# Substitutions in an antibody Fv modelled against GrpE

The target was the nucleotide exchange factor GrpE from Nitrososphaeria, possibly a single domain of it: MTYEDLIHDSITFFENAQKRTMEKIEQTERESTKLQLNKELEAFEHLKGYWNQEKLRLELNKKYSSS

The starting Fv, with its heavy (H:) and light (L:) chains each numbered sequentially: VH: QVQLQESGPGLVKPSQTLSLTCSFSGFSFSKDLLKLGWIRQPSGKGLEWLAHIRSAGLKRYNPSLKSRLTISKDTSKNQVSLKITSVTAADTAVYFCARLDLNDYKYDDWGQGTLVTVSS VL: DIQMTQSTSSLSASVGDRVTITCRASQDIGFMLSWYQQKPGKAVKLLIYYAVRLQSGVPSRFSGSGSGTDYTLTISSLQQEDFATYFCLQVGDRPYTFGQGTKLEIK

Computed backbone of the complex, before any changes:
């Protein structure tokens, strides 16, 4: 598994986690549970953000490798 | 077609509550990874982020204004609203509704803005 | 709070010029920066997101670069319709904060 594969798989993992969490929120009536699930969504967004930053760093490194 | 339209009072007296409404269409607030929020621009000055809200109700506020701000949603009307209490001349600004896309962390759609003047 | 600084408040240029506008963040924001165009009477338009990604429908003469704390918007060949105010926004940490804006004026 390459580092590029790890980046891709990690982004996909957190995208799927966000989707599942949004589905749970739609099915939940209790407000305290909705609040907790919204905090989990935020955490998944931040974790996905980390891997998107790694993706960009890798892309920029490739652009500069030829000069 | 994504559309965002702000509406507000135009003129508000000092110490009163400023109320704004954003009506939106062309996307699903409940199904998409996004936030709706408010940004303002005083005349001749820079932009200031105020607040945003998720479809599931999680709210975040600019801490410098947090005690005076309330953001809310009405999903049946496709509306997001902002209240600012105890207004002063410093709250005179153009107020924008904007949509934050959480896949790419970008404000990809903005309303045209509504001017609110606080007149003493 | 993260402060965003656009060192140039106003810039004069001619059609065909290459223009650069710079934003500096008070701390590393990890590419979590976008560039916007503002014209009087028009909705604000997104140009660049993730510091380097071109938004769909934006002309290819616009580009973004930078990392860490220093970010740049470049217009490779200025057109008549590009005279506007440009500002950056960081979304790396709340509260989200904007640069002061750079007004691009015809020379």
């Amino acid at each position: 598994m390459t580092y590029e594969d790890l980046i891709h798989d990690s982004i996909t993992f957190f995208e799927n986690a966000q989707k599942r969490t949004m589905e749970k929120i739609e099915q939940t009536e209790r407000e305290s549970t909705k609040l907790q699930l919204n905090k989990e969504l935020e955490a998944f967004e931040h974790l996905k953000g980390y891997w998107n930053q790694e993706k960009l760093r890798l892309e920029l490194n490739k652009k500069y490798s030829s000069s | 077609q994504v559309q965002l339209q702000e509406s507000g009072p135009g003129l508000v007296k000092p110490s009163q509550t400023l109320s704004l409404t954003c009506s939106f269409s062309g996307f699903s607030f409940s199904k998409d990874l996004l936030k709706l929020g408010w940004i303002r621009q005083p005349s001749g000055k820079g932009l200031e982020w105020l607040a945003h809200i998720r479809s599931a109700g999680l709210k975040r506020y600019n801490p410098s204004l947090k005690s005076r701000l309330t953001i809310s949603k009405d999903t049946s009307k496709n509306q997001v609203s902002l209240k600012i209490t105890s207004v002063t001349a410093a709250d005179t600004a153009v107020y924008f509704c904007a949509r934050l896309d959480l896949n790419d962390y970008k404000y990809d759609d903005w309303g045209q803005g509504t001017l609110v003047t606080v007149s003493s | 709070d993260i402060q965003m600084t656009q060192s140039t408040s106003s810039l004069s240029a001619s059609v065909g010029d290459r223009v650069t506008i710079t934003c500096r963040a008070s701390q590393d924001i990890g590419f979590m920066l976008s560039w916007y165009q503002q014209k009087p009477g028009k909705a604000v338009k997104l140009l660049i997101y993730y510091a380097v990604r071109l938004q769909s429908g934006v002309p290819s003469r616009f580009s973004g670069s930078g990392s860490g704390t220093d970010y740049t918007l470049t217009i490779s060949s200025l057109q008549q319709e590009d005279f506007a105010t440009y500002f950056c926004l960081q979304v790396g940490d709340r509260p989200y904060t904007f640069g002061q804006g750079t007004k691009l004026e015809i020379k």

All structures and changes in binding described here were predicted by computation, and none was confirmed by measurement.

1. With H:D32L, predicted affinity held at about the level of the starting design, which served as the first template. H:D32, in CDR-H1, only grazed target M22, and leucine did the same. A hydrophobic side chain might have been expected to suit a methionine neighbour, but this one never made a substantial contact. Elsewhere, L:Y50 lost its packing against target L56, at no evident cost. The substitution was not kept.

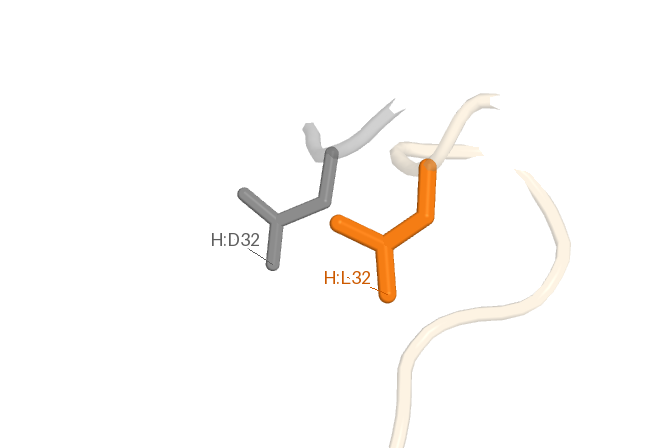
Close-up of H:D32L, with the old side chain in gray and the new one in orange; target residues, blue in these close-ups, are too distant to be drawn here. Throughout, dashed lines are the polar contacts of just the one model drawn; the text follows the consensus of the predictions, so the two can differ.

2. H:A56H made the binder neither better nor worse in the prediction. The methyl group of H:A56, in CDR-H2, rested against target I25, and the much larger histidine ring took over that contact without finding another partner. L:Y50 again came away from target L56. There was apparently room for extra bulk at H:56, but filling it earned nothing, and the template kept its alanine.

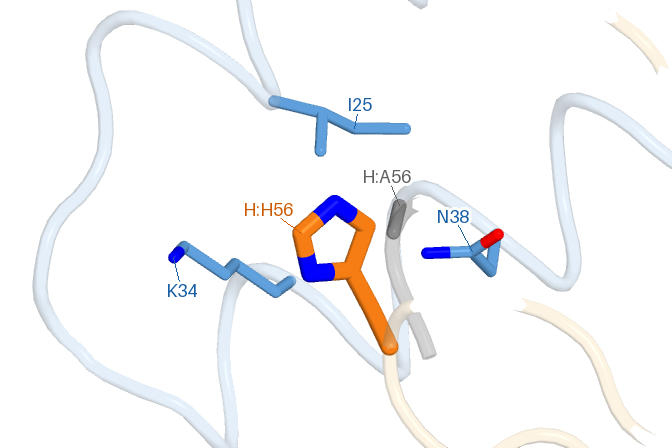
Close-up of H:A56H with target I25, K34 and N38.

3. According to the prediction, the L:I29A mutant bound about as well as the template. L:I29, in CDR-L1, lay at the very edge of target Q53, and alanine had no lasting contact with the target. Removing so marginal a contact probably cost little. On the other chain, H:Y105 gained a hydrogen bond to target E45, without an overall benefit. The substitution was set aside.

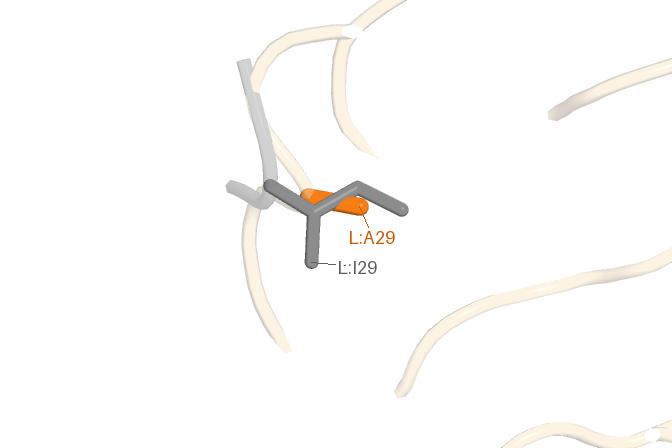
Close-up of L:I29A, with no target residue near enough to be drawn.

4. As a result of L:F31L, predicted affinity fell. In the template, the ring of L:F31 in CDR-L1 lay against target L56, R57 and L60. Such a patch suits phenylalanine, whose broad face can cover leucines and the hydrocarbon stem of an arginine together. The mutant could not be placed on the target with confidence, so its contacts could not be read. A plausible inference was that leucine, although also hydrophobic, covered too little of the patch. L:F31 stayed.

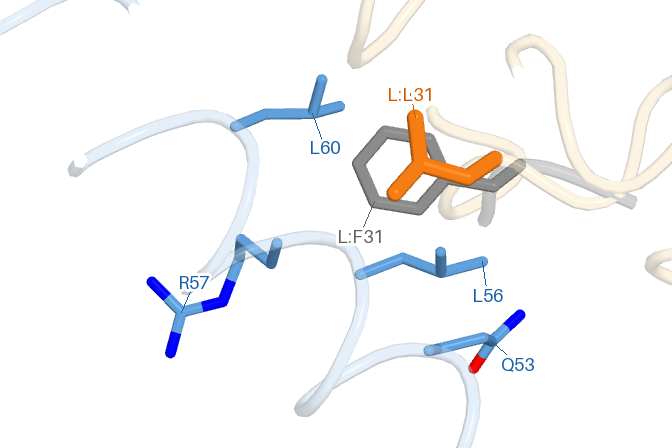
Close-up of L:F31L with target Q53, L56, R57 and L60.

5. H:N103T left the binder's modelled grip on the target essentially unchanged. H:N103, in CDR-H3, formed a hydrogen bond to target K48, whereas the shorter threonine made no stable contact. The packing of L:Y50 against target L56 also disappeared. A hydrogen bond to a flexible lysine is often worth little, since water can satisfy both partners, and that may have been the case here. The template retained asparagine.

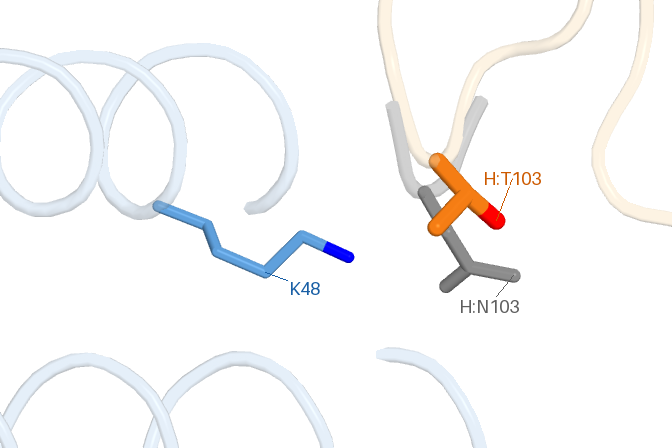
Close-up of H:N103T with target K48.

6. The H:L58Y mutant was predicted to bind no differently from the template. H:L58, in CDR-H2, leaned against target N38 and E42. Tyrosine preserved those contacts and reached target L35 as well, while H:Y105 picked up a hydrogen bond to target E45. The position therefore accepted either an aliphatic or an aromatic side chain, but touching more of the target did not by itself improve the design. The substitution was not carried forward.

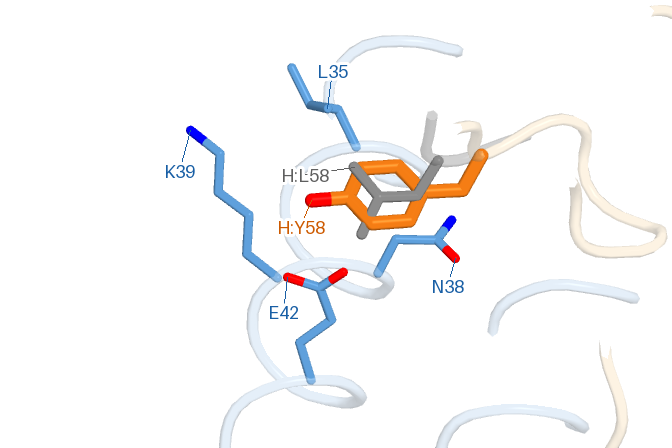
Close-up of H:L58Y with target L35, N38, K39 and E42.

7. After H:L33I, computed affinity stayed about where it had been. H:L33, in CDR-H1, sat against target Q18 and M22, and isoleucine met the same residues. The two side chains share their size and hydrophobic character and differ in where they branch, which this part of the target did not appear to distinguish. Leucine remained in the template.

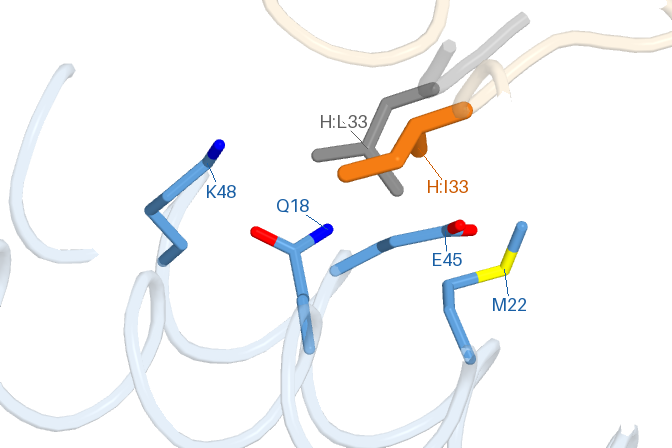
Close-up of H:L33I with target Q18, M22, E45 and K48.

8. H:A56G made the binder engage the target better, as modelled. The contact between alanine and target I25 was lost, and glycine instead lay lightly against target K34, L35 and N38. Nearby, H:L58 gained packing against target L35. Glycine has no side chain and allows backbone angles that other residues disfavor, so it may have let CDR-H2 settle differently against the helix. That would also explain why histidine had offered nothing. The new L35 contact was unlikely to be the whole reason, because H:L58Y had reached that residue without benefit. This mutant became the template.

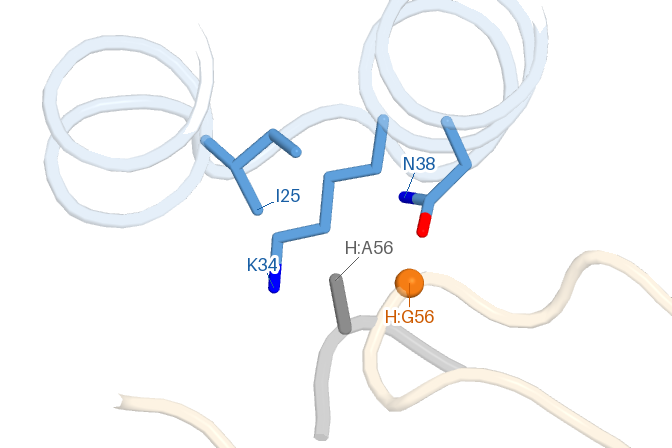
Close-up of H:A56G with target I25, K34 and N38.

9. L:F31L, now made alongside H:A56G, was predicted to bind worse than the new template. This time the contacts could be read. Where phenylalanine spanned target L56, R57 and L60, leucine held on to L56 alone. That supported the earlier inference that the patch needed the reach of the ring as well as its hydrophobic character. The template kept L:F31.

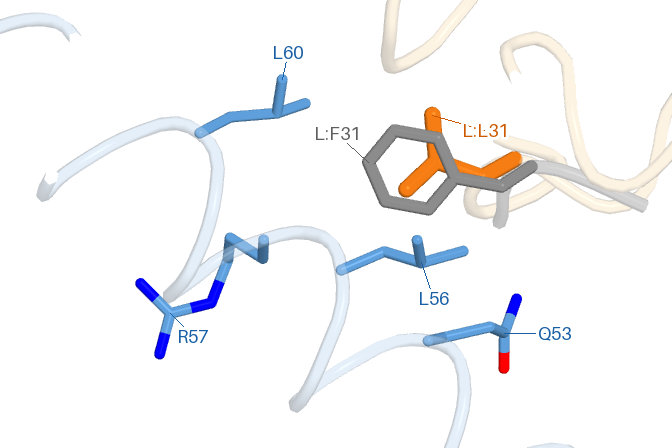
Close-up of L:F31L in the H:A56G background, with target Q53, L56, R57 and L60.

10. Under H:S30Q, predicted affinity was little changed. H:S30, in CDR-H1, had no consistent contact with the target, and the longer glutamine just brushed target M22. The added length brought the side chain to the rim of the interface, apparently without burying enough surface to matter. The substitution was not adopted.

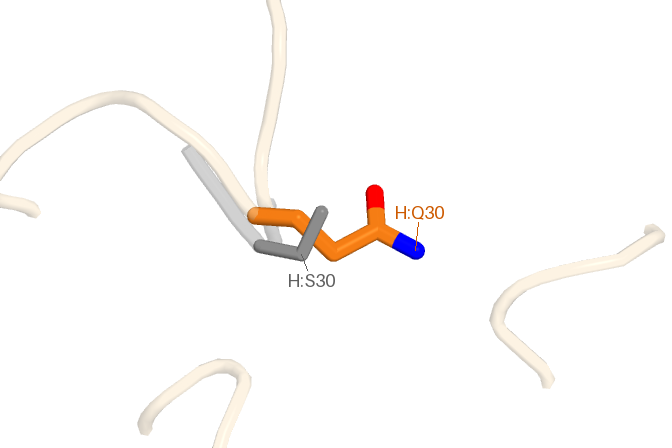
Close-up of H:S30Q, with no target residue near enough to be drawn.

11. L:Y50L left the binder about as good as before in the calculation. L:Y50, in CDR-L2, lay against target N52 and L56, while leucine kept only a glancing contact with L56. This agreed with mutants 1, 2 and 5, in which the tyrosine had left L56 without penalty. The comparison with L:F31 was instructive: both aromatic residues touched target L56, yet only the phenylalanine seemed to carry much load. The template was unchanged.

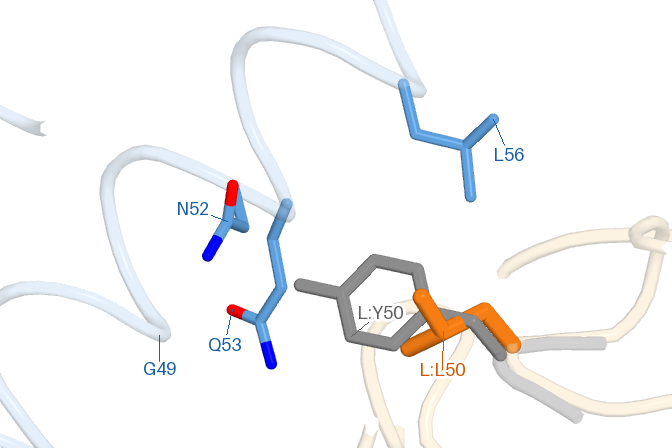
Close-up of L:Y50L with target G49, N52, Q53 and L56.

12. According to the prediction, the H:D32S mutant bound better than the template. Serine, like aspartate, only skimmed target M22, and the differences arose elsewhere. H:K31 gained packing against target E26, and L:M32 against target G49. H:K35 moved its salt bridge from target E42 to E45, and H:R54 lost a hydrogen bond to target N38. Removing a negative charge near an acidic surface might have helped, but leucine had also removed it, in the starting design, to no effect. More probably the small serine allowed CDR-H1 to sit differently. H:D32S joined H:A56G in the template.

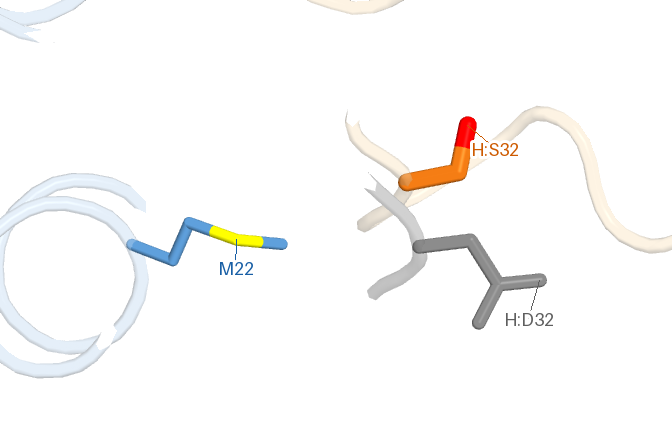
Close-up of H:D32S with target M22.

13. As a result of L:F31G, predicted affinity dropped sharply. Glycine removed the whole side chain that had covered target L56, R57 and L60, and no reliable bound arrangement was found for the mutant. Shrinking phenylalanine to leucine had hurt, and deleting the side chain hurt more, as would be expected if buried surface mattered here. Added flexibility in CDR-L1 may also have contributed. The substitution was discarded.

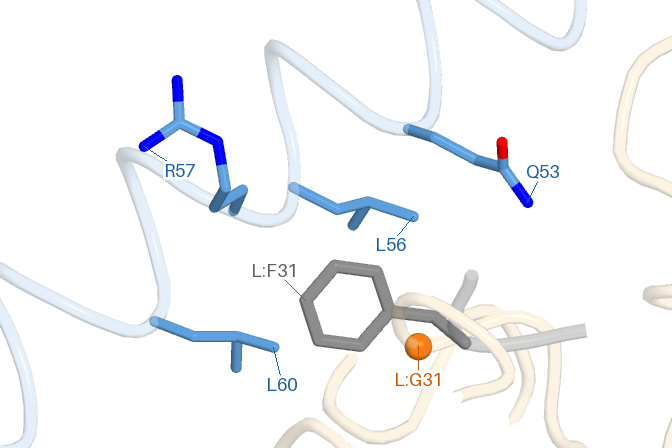
Close-up of L:F31G with target Q53, L56, R57 and L60.

14. H:S32N made the binder far worse at holding the target in the prediction. Asparagine had the same faint contact with target M22 as serine, so the direct contact did not explain the result. However, the packing of H:K31 against target E26 and of L:M32 against target G49, both gained with serine, disappeared, as did that of H:L58 against target K39. Asparagine is neutral and close to aspartate in size, which again suggested that small size mattered more than loss of charge, although it left the severity of the drop unexplained. H:S32 stayed.

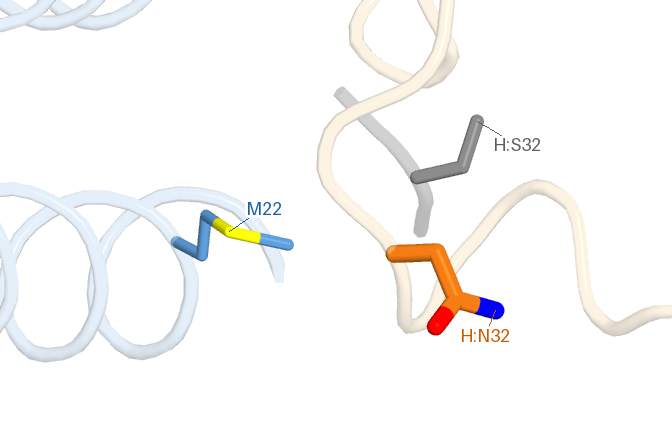
Close-up of H:S32N with target M22.

15. The H:L102T mutant was predicted to bind better than the template. H:L102, in CDR-H3, had only a slight contact with target E45 in this background, whereas threonine packed against it. H:Y105 also gained both packing and a hydrogen bond with E45. In exchange, L:M32 left target G49, and L:Y50 lost hydrogen bonds to the backbone of target N52 and Q53. A smaller, partly polar side chain plausibly suited the glutamate better and let the loop close around it. The H:Y105 hydrogen bond was probably not enough alone, having appeared in mutants 3 and 6 without a gain. The substitution was kept.

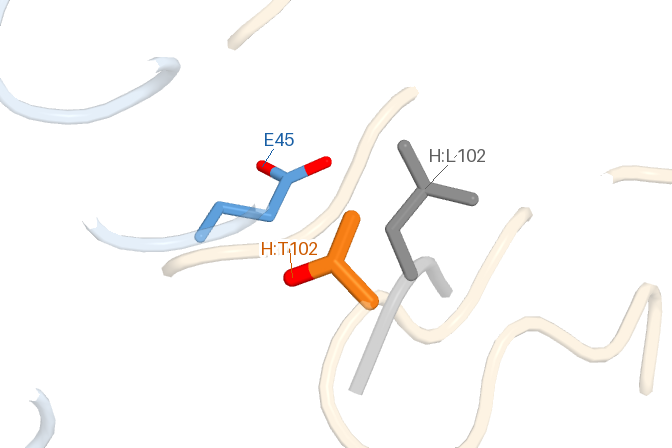
Close-up of H:L102T with target E45.

The best design overall was H:D32S+H:A56G+H:L102T, predicted to bind far better than the start, with an interface modelled at moderate confidence: VH: QVQLQESGPGLVKPSQTLSLTCSFSGFSFSKSLLKLGWIRQPSGKGLEWLAHIRSGGLKRYNPSLKSRLTISKDTSKNQVSLKITSVTAADTAVYFCARLDTNDYKYDDWGQGTLVTVSS VL: DIQMTQSTSSLSASVGDRVTITCRASQDIGFMLSWYQQKPGKAVKLLIYYAVRLQSGVPSRFSGSGSGTDYTLTISSLQQEDFATYFCLQVGDRPYTFGQGTKLEIK

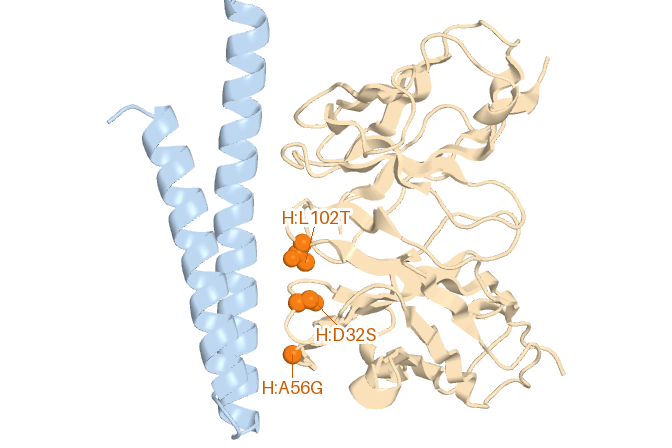
The whole final complex, with the target in pale blue, the binder in pale orange and the side chains that differ from the start as orange spheres.

On this helical target, the predictions favored a broad aromatic side chain at L:31 to cover target L56, R57 and L60. They also favored small residues at particular heavy-chain loop positions: serine at H:32, glycine at H:56, whose backbone hydrogen-bonded to target N38 in the final model, and threonine at H:102 beside target E45. Hydrophobic packing came from H:33, against target M22 and L41, and H:58, against target N38, K39 and E42. Leucine served at both, and isoleucine and tyrosine respectively were tolerated.

The target's glutamates were met by positive charges: E26 by H:K31, E42 by H:R60 and L:R94, E45 by H:K35 and H:R54, and E59 by L:R53. None of these was substituted, so their importance was inferred from the modelled salt bridges alone. The changes tried at H:30, H:103, L:29 and L:50 made little difference, and extra bulk at H:56 or H:58 brought no reward. What the predictions argued against was shrinking L:F31 or placing asparagine at H:32.